# Minibinder mutations against a Mov34/MPN/PAD-1 family protein

The target was a Mov34/MPN/PAD-1 family protein from Bacillales, possibly just one domain of it. The site covered several of its strands, a nearby helix and the loops around them. The structures and every effect on binding described here came from a prediction model, with nothing measured at the bench.

Target sequence: MKINNVLFTENSISNINKIIDQHELKTEIGGSLVGYQQDEQLIITHASDPGGTAKMAFDSIEIDGEYVTRFCNRLNELSNHKLYFLGDWHTHLSNNLNPSDRDLVAMKRLSNYTPYEYRDSLITVIINHYNPVKIKVYSLYKGRRLKTISNFIVPNPSWIGEYI

Starting binder, 79 residues: MSLPFIFLYKDSDGERFALQVTAYTEEQEKLVKELEKEFKELLKKNPSRKEIEKLFEKFRKKGKLEIKVSENIQPLDKI

Modelled complex:
Amino acid sequence: MKINNVLFTENSISNINKIIDQHELKTEIGGSLVGYQQDEQLIITHASDPGGTAKMAFDSIEIDGEYVTRFCNRLNELSNHKLYFLGDWHTHLSNNLNPSDRDLVAMKRLSNYTPYEYRDSLITVIINHYNPVKIKVYSLYKGRRLKTISNFIVPNPSWIGEYI
Amino acid sequence: MSLPFIFLYKDSDGERFALQVTAYTEEQEKLVKELEKEFKELLKKNPSRKEIEKLFEKFRKKGKLEIKVSENIQPLDKI
């Protein structure tokens, strides 16, 4: 299904900002994104840290796959299967939020490895590490065509505190 | 618990809002679908803020729907 909008709840933005603020090394950082789909839009409710075995450098990040799987499964179970993995996020240490060649390879692997029918709708979110209100959202349509997606912050739904 | 329906929209002045509608019962879920249908038809007519709020008040009374409206919604994809 084609995704036209990505809505970040205030909680998901707070998750990301806290993770960035607590990261002391001059490296990229990132994690997974959890939420739900409504029609042609994604609602991102939570974001994970990268996990203990993540490999982070000034120009790359490899997220801890086992950790993010556990993070997403926990939220899925707590929400009675209403919340699920929607993609990943990471920072760039510059104003350039375009995907690097390494980012594009990772996005292609994501589009090919997920067991979900919605794998063509999975997103990659790139954030300016030093100015995190600057956010770009991408998807890799059919594993080939890079698309940018409009995105907004929305207030938390009333239930959001139940899954913190 | 049900997940809210979230709609981004603009009024006739071009101001952007987020509508959040929560349904707790099957009866309320049916009313949310009716609201969505009527709201989409109203938006085609470039309605004023007052016209939009009148529709929301109708549904708040009809089904006691939890309808939250947030103003000044801004895009994040600008550099």

A script chose the mutations, all in the binder, and applied each round to the running best.

## The binder's tail and sheet

Round 1 tried p.Lys78Glu in the C-terminal loop, where the lysine had no stable contact with the target. Computed binding held about level, so the starting design remained the running best. The glutamate only grazed target Lys134, probably too loosely for the charge reversal to matter.

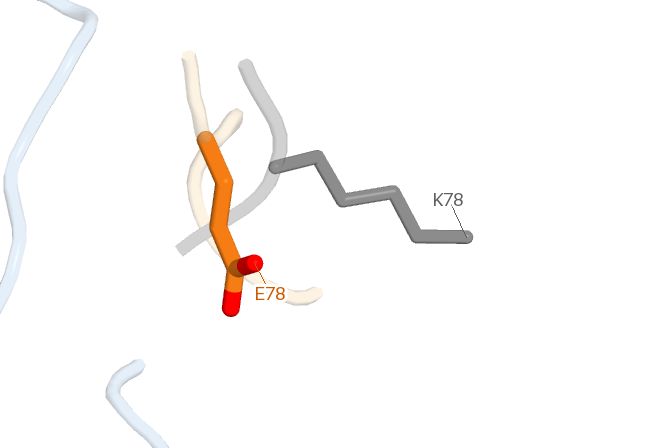
The p.Lys78Glu site, with the old side chain in gray and the new in orange; target residues, blue in these close-ups, are too distant to appear here. Here and below, any dashes link polar atoms that lie close in one sampled model; the description keeps to bonds found in a majority of the models.

Round 2 made p.Ile6Ser in the first strand. The isoleucine had rested against target Leu7 and Ile43, with backbone hydrogen bonds to Gln38 and Gln41. Predicted affinity fell sharply, and the complex could not be placed with confidence. A small polar serine presumably left that hydrophobic patch uncovered.

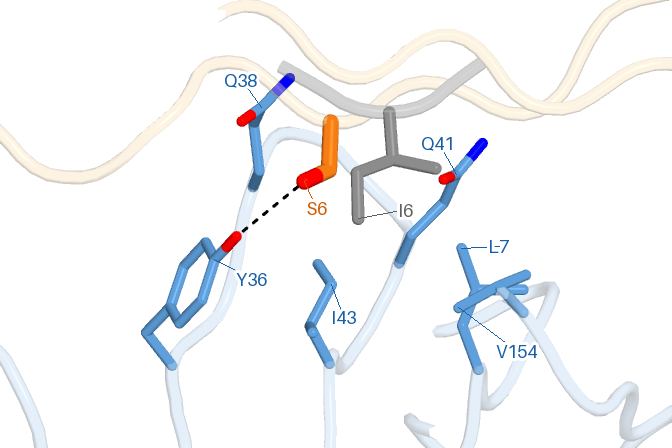
The p.Ile6Ser site with target Leu7, Gln38, Gln41 and Ile43.

Round 3 combined p.Leu8Tyr/p.Gln20Leu. Binder Leu8 had leaned on target Phe152, while Gln20, in the second strand, had hydrogen-bonded to the backbone of target Pro155. Computed binding went down steeply, again without a reliable arrangement. Crowding by tyrosine or the loss of glutamine's polar group could have been responsible.

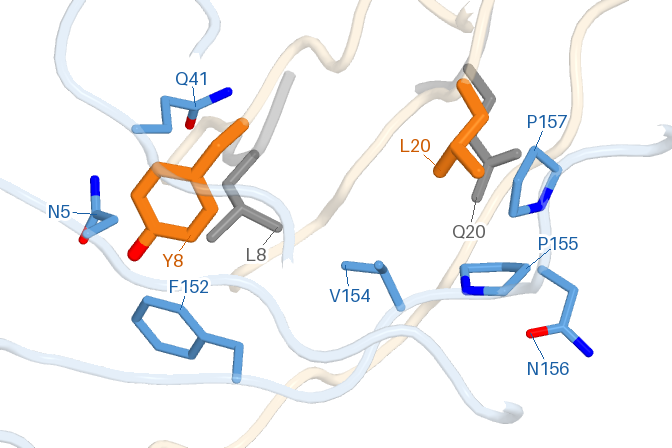
The p.Leu8Tyr/p.Gln20Leu sites with target residues including Phe152 and Pro155.

In round 4, p.Ile73Thr changed a loop residue lying against target Phe152. Predicted affinity fell. Threonine kept that contact, but binder Leu76 lost its own with the same ring, suggesting that a smaller, more polar residue loosened the hydrophobic cluster.

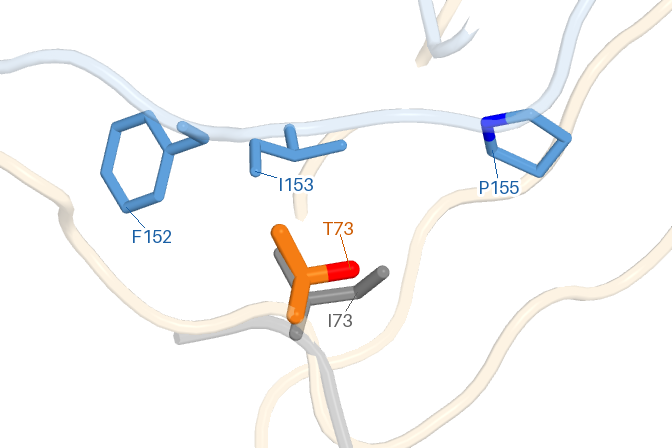
The p.Ile73Thr site with target Phe152, Ile153 and Pro155.

Round 5 paired p.Phe7Gln/p.Asp77Glu. Binder Phe7 had only brushed target Gln38, and Asp77 had lightly touched Ile135, Lys136 and the stretch from Ile149 to Asn151. Computed binding went down. Both replacements remained marginal at the interface, and the contacts offered no clear explanation.

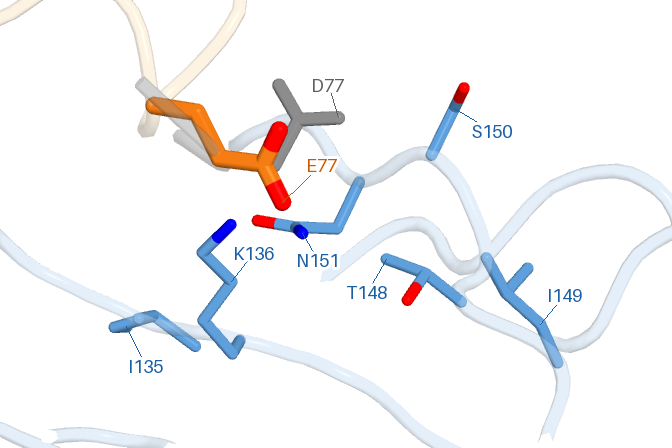
The p.Asp77Glu site with target residues including Ile135, Lys136 and Asn151.

## The first strand and the terminal loops

Round 6 brought p.Leu3Val/p.Ser70Glu. Leu3, in the N-terminal loop, had packed against target Tyr36, Lys82 and Trp159, and Ser70, in the third strand, against target Pro155. The pair lowered predicted affinity. Valine no longer reached Lys82, glutamate stayed on Pro155, and binder Leu76 slipped off target Ile135. Either mutation might have caused the drop.

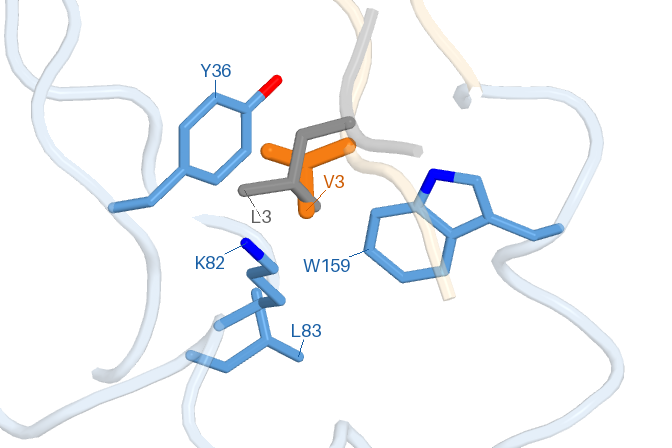
The p.Leu3Val site with target Tyr36, Lys82, Leu83 and Trp159.

Round 7 tested p.Ile6Leu, at the residue covering target Leu7 and Ile43. Computed binding went down. Leucine kept Ile43 and the backbone bond to Gln38, but lost Leu7 and the bond to Gln41, while binder Gln20 let go of the target backbone. Despite some new contacts nearby, the result suggested that shape mattered here as well as hydrophobicity.

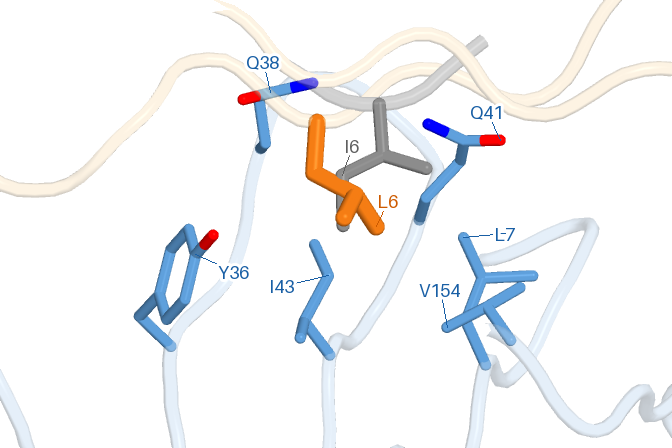
The p.Ile6Leu site with target Leu7, Gln38, Gln41 and Ile43.

Round 8 introduced p.Leu3Pro/p.Leu76Gln. Leu3 had touched target Tyr36, Lys82 and Trp159. Leu76 had sat among target Phe8, Ile135, Asn151, Phe152 and Ile153, bonding backbone to backbone with Asn151. Predicted affinity rose, and both mutations entered the running best. Proline retained Tyr36 and Lys82 and may have stiffened the loop. Glutamine gave up Phe8 and Ile135 but hydrogen-bonded to the backbone of target Val133. This round alone could not divide the credit.

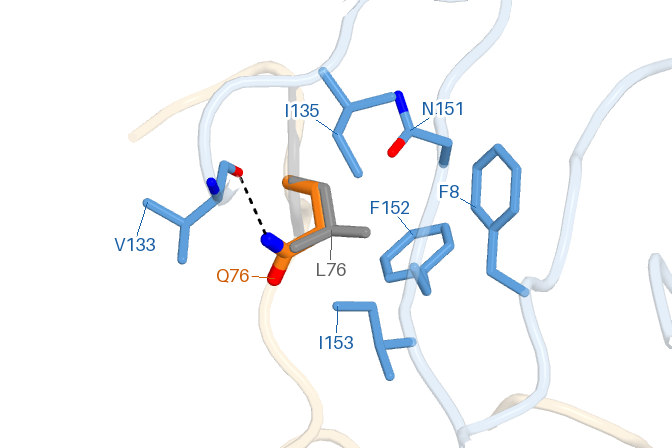
The p.Leu76Gln site with target Phe8, Val133, Ile135 and Asn151 to Ile153.

Round 9 applied p.Lys68Asn/p.Gln76Lys. Lys68 had no lasting target contact, whereas Gln76 had bonded to target Val133 and Asn151 and packed along Asn151 to Ile153. Computed binding went down. Lys76 preserved those contacts and Asn68 added none, leaving the loss largely unexplained, although binder Pro4 stopped packing on target Tyr36.

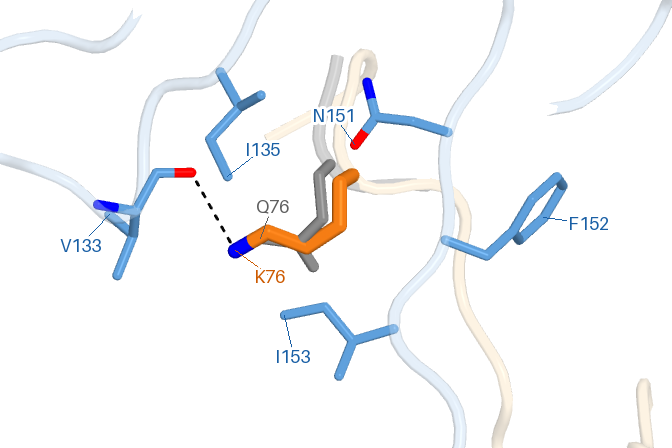
The p.Gln76Lys site with target Val133, Ile135 and Asn151 to Ile153.

Round 10 placed p.Ile6Tyr where isoleucine had packed on target Leu7 and Ile43 and bonded to Gln38 and Gln41. Predicted affinity rose, and Tyr6 was carried forward. It kept all of those contacts, reached target Val154 and hydrogen-bonded to the backbone of Pro155. Binder Gln20 switched from that backbone position to target Asn156. The long ring with its polar tip probably bridged the hydrophobic patch and the neighboring loop.

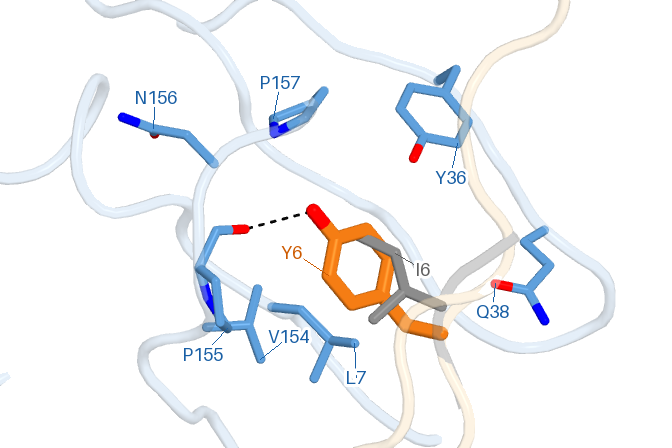
The p.Ile6Tyr site with target residues including Leu7, Gln38, Val154 and Pro155.

Round 11 made p.Pro4Phe. The proline had packed on target Pro157 and Trp159 and formed a backbone hydrogen bond to Tyr36. Computed binding went down heavily. Phenylalanine kept the packing but lost the bond, and binder Pro3 came away from target Tyr36 and Lys82. The loop likely depended on proline's compact, constrained shape.

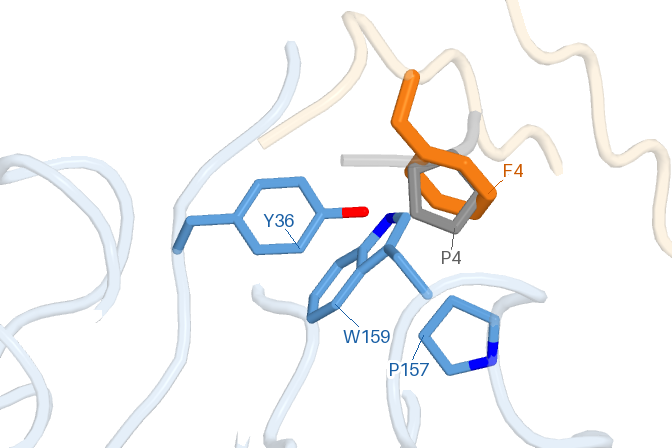
The p.Pro4Phe site with target Tyr36, Pro157 and Trp159.

Round 12 restored the original residue with p.Gln76Leu. By then the glutamine had been packing on target Ile135 and Asn151 to Ile153, with backbone bonds to Ile135 and Asn151. Predicted affinity rose, giving a new running best. Leucine lay against Ile135 and Ile153 and kept the Asn151 bond, while binder Met1 settled onto target Ser79, Lys82 and Leu83. A nonpolar side chain plausibly suited the two isoleucines better. This also hinted that Pro3 had supplied the gain in round 8, though the background had since changed.

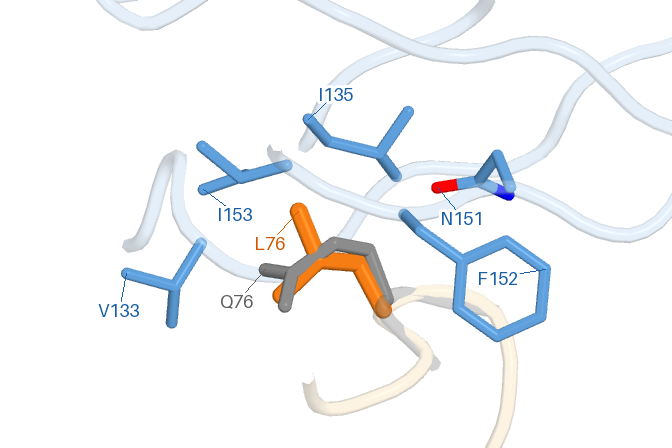
The p.Gln76Leu site with target Val133, Ile135 and Asn151 to Ile153.

## The sheet and its flanking contacts

Round 13 joined p.Ser70Arg/p.Leu76Ile. Ser70 had touched target Pro155, and Leu76 had held Ile135, Ile153 and the Asn151 backbone. Computed binding went down. Arginine stayed on Pro155, and isoleucine added packing on target Phe8, Asn151 and Phe152. However, binder Arg16 left Phe152, and the bonds from binder Glu36 and Lys40 to target Gln38 and Asp39 disappeared. Those losses may have outweighed the extra packing.

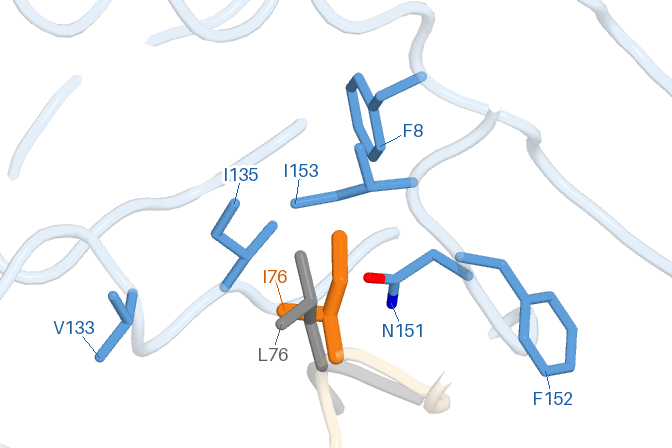
The p.Leu76Ile site with target Phe8, Ile135 and Asn151 to Ile153.

Round 14 tried p.Ser2Asn/p.Tyr6Lys. Ser2 had made a backbone hydrogen bond to target Trp159, and Tyr6 had spanned target Leu7, Ile43, Val154 and Pro155. Predicted affinity fell a long way, and no dependable complex emerged. A charge on the hydrophobic patch was the likelier cause, although Asn2 was never tested alone.

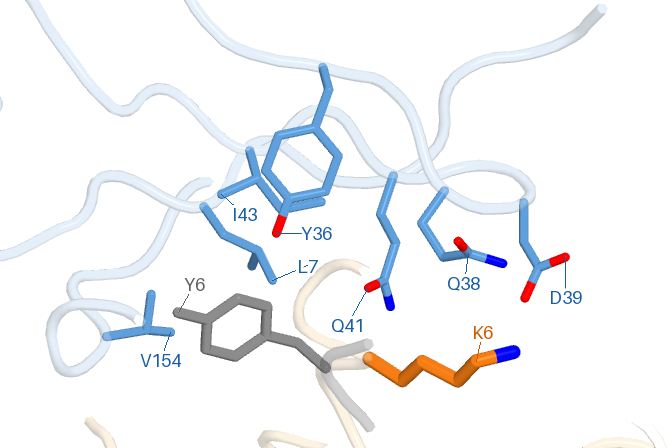
The p.Tyr6Lys site with target residues including Leu7, Ile43 and Val154.

In round 15 came p.Phe5Leu/p.Leu76Ile. Binder Phe5 had lain against target Gln38, and Leu76 against Ile135 and Ile153. Computed binding went down markedly. Leu5 still touched Gln38 and Ile76 again spread more widely, but binder Glu36 lost its hydrogen bond to Gln38. The steeper fall than in round 13 suggested that the aromatic ring mattered, without proving it.

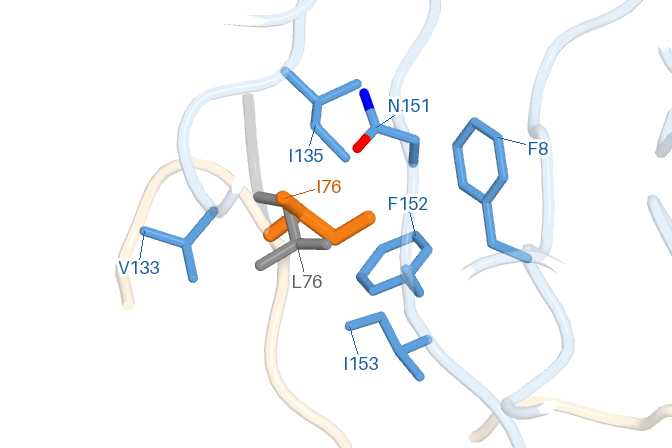
The p.Leu76Ile site with target residues including Ile135, Phe152 and Ile153.

Round 16 tested p.Gln20Val, at the residue hydrogen-bonded to the backbone of target Asn156. Predicted affinity fell sharply. Valine merely packed on Pro155, and binder Met1 lost target Ser79, Lys82 and Leu83. The position appeared to need a long hydrogen-bonding side chain, consistent with the leucine result in round 3.

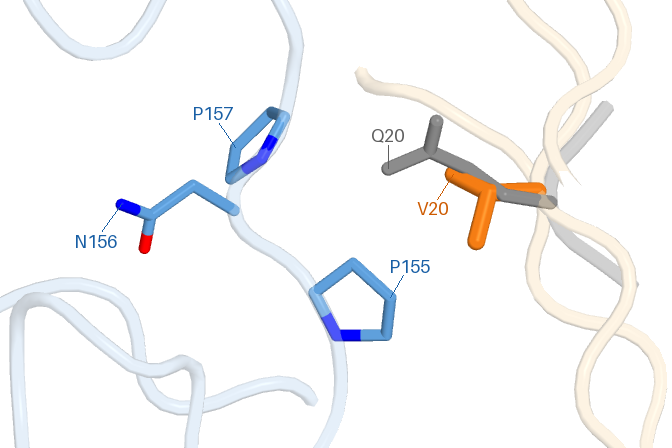
The p.Gln20Val site with target Pro155, Asn156 and Pro157.

Round 17 combined p.Tyr24Arg/p.Leu76Ile. Binder Tyr24 had skimmed target Ser158, while Leu76 had packed on Ile135 and Ile153. Computed binding went down. Arginine found no steady partner, Ile76 made its broader contacts, and binder Met1 again left target Ser79, Lys82 and Leu83. Every design containing Ile76 had scored below the running best, but each carried another mutation, so isoleucine's own effect stayed uncertain.

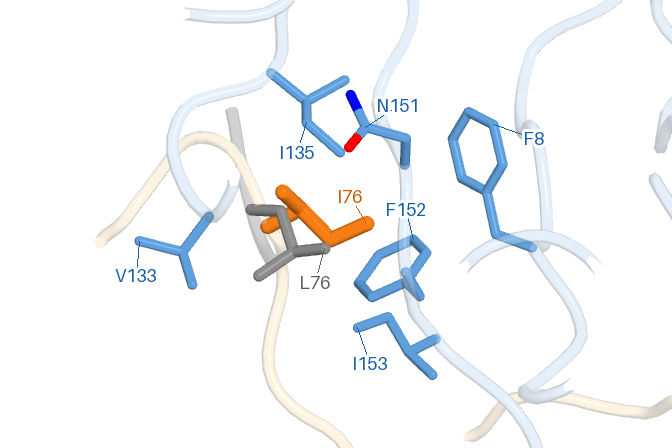
The p.Leu76Ile site with target Phe8, Val133, Ile135 and Asn151 to Ile153.

## The interface as a whole

The overall best came from round 12 and differed from the start only by p.Leu3Pro/p.Ile6Tyr. Its predicted affinity was far higher, and its interface was modelled with confidence.

Final binder: MSPPFYFLYKDSDGERFALQVTAYTEEQEKLVKELEKEFKELLKKNPSRKEIEKLFEKFRKKGKLEIKVSENIQPLDKI

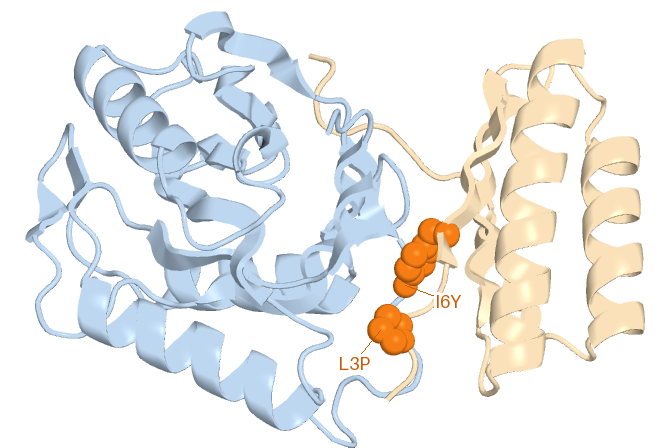
The whole final complex, with the target in pale blue, the binder in pale orange and the side chains that differ from the start as orange spheres.

The predictions favored tyrosine at binder position 6, covering target Leu7, Ile43 and Val154 while bonding to the Pro155 backbone. They favored Gln20 reaching the same target loop, and Pro4, probably helped by Pro3, holding the N-terminus near target Tyr36 and Trp159. At the other end they preferred hydrophobic residues, with Ile73 on target Phe152 and Leu76 against Ile135 and Ile153. Phe5, Leu8 and Ser70 looked worth keeping, though the evidence came only from paired mutations.

The predictions argued against serine, leucine or, less certainly, lysine at binder position 6, and against a bulky ring at 4, a short nonpolar residue at 20 and a smaller polar one at 73. Broader packing by one residue was no guarantee of better computed binding when hydrogen bonds and packing were lost elsewhere.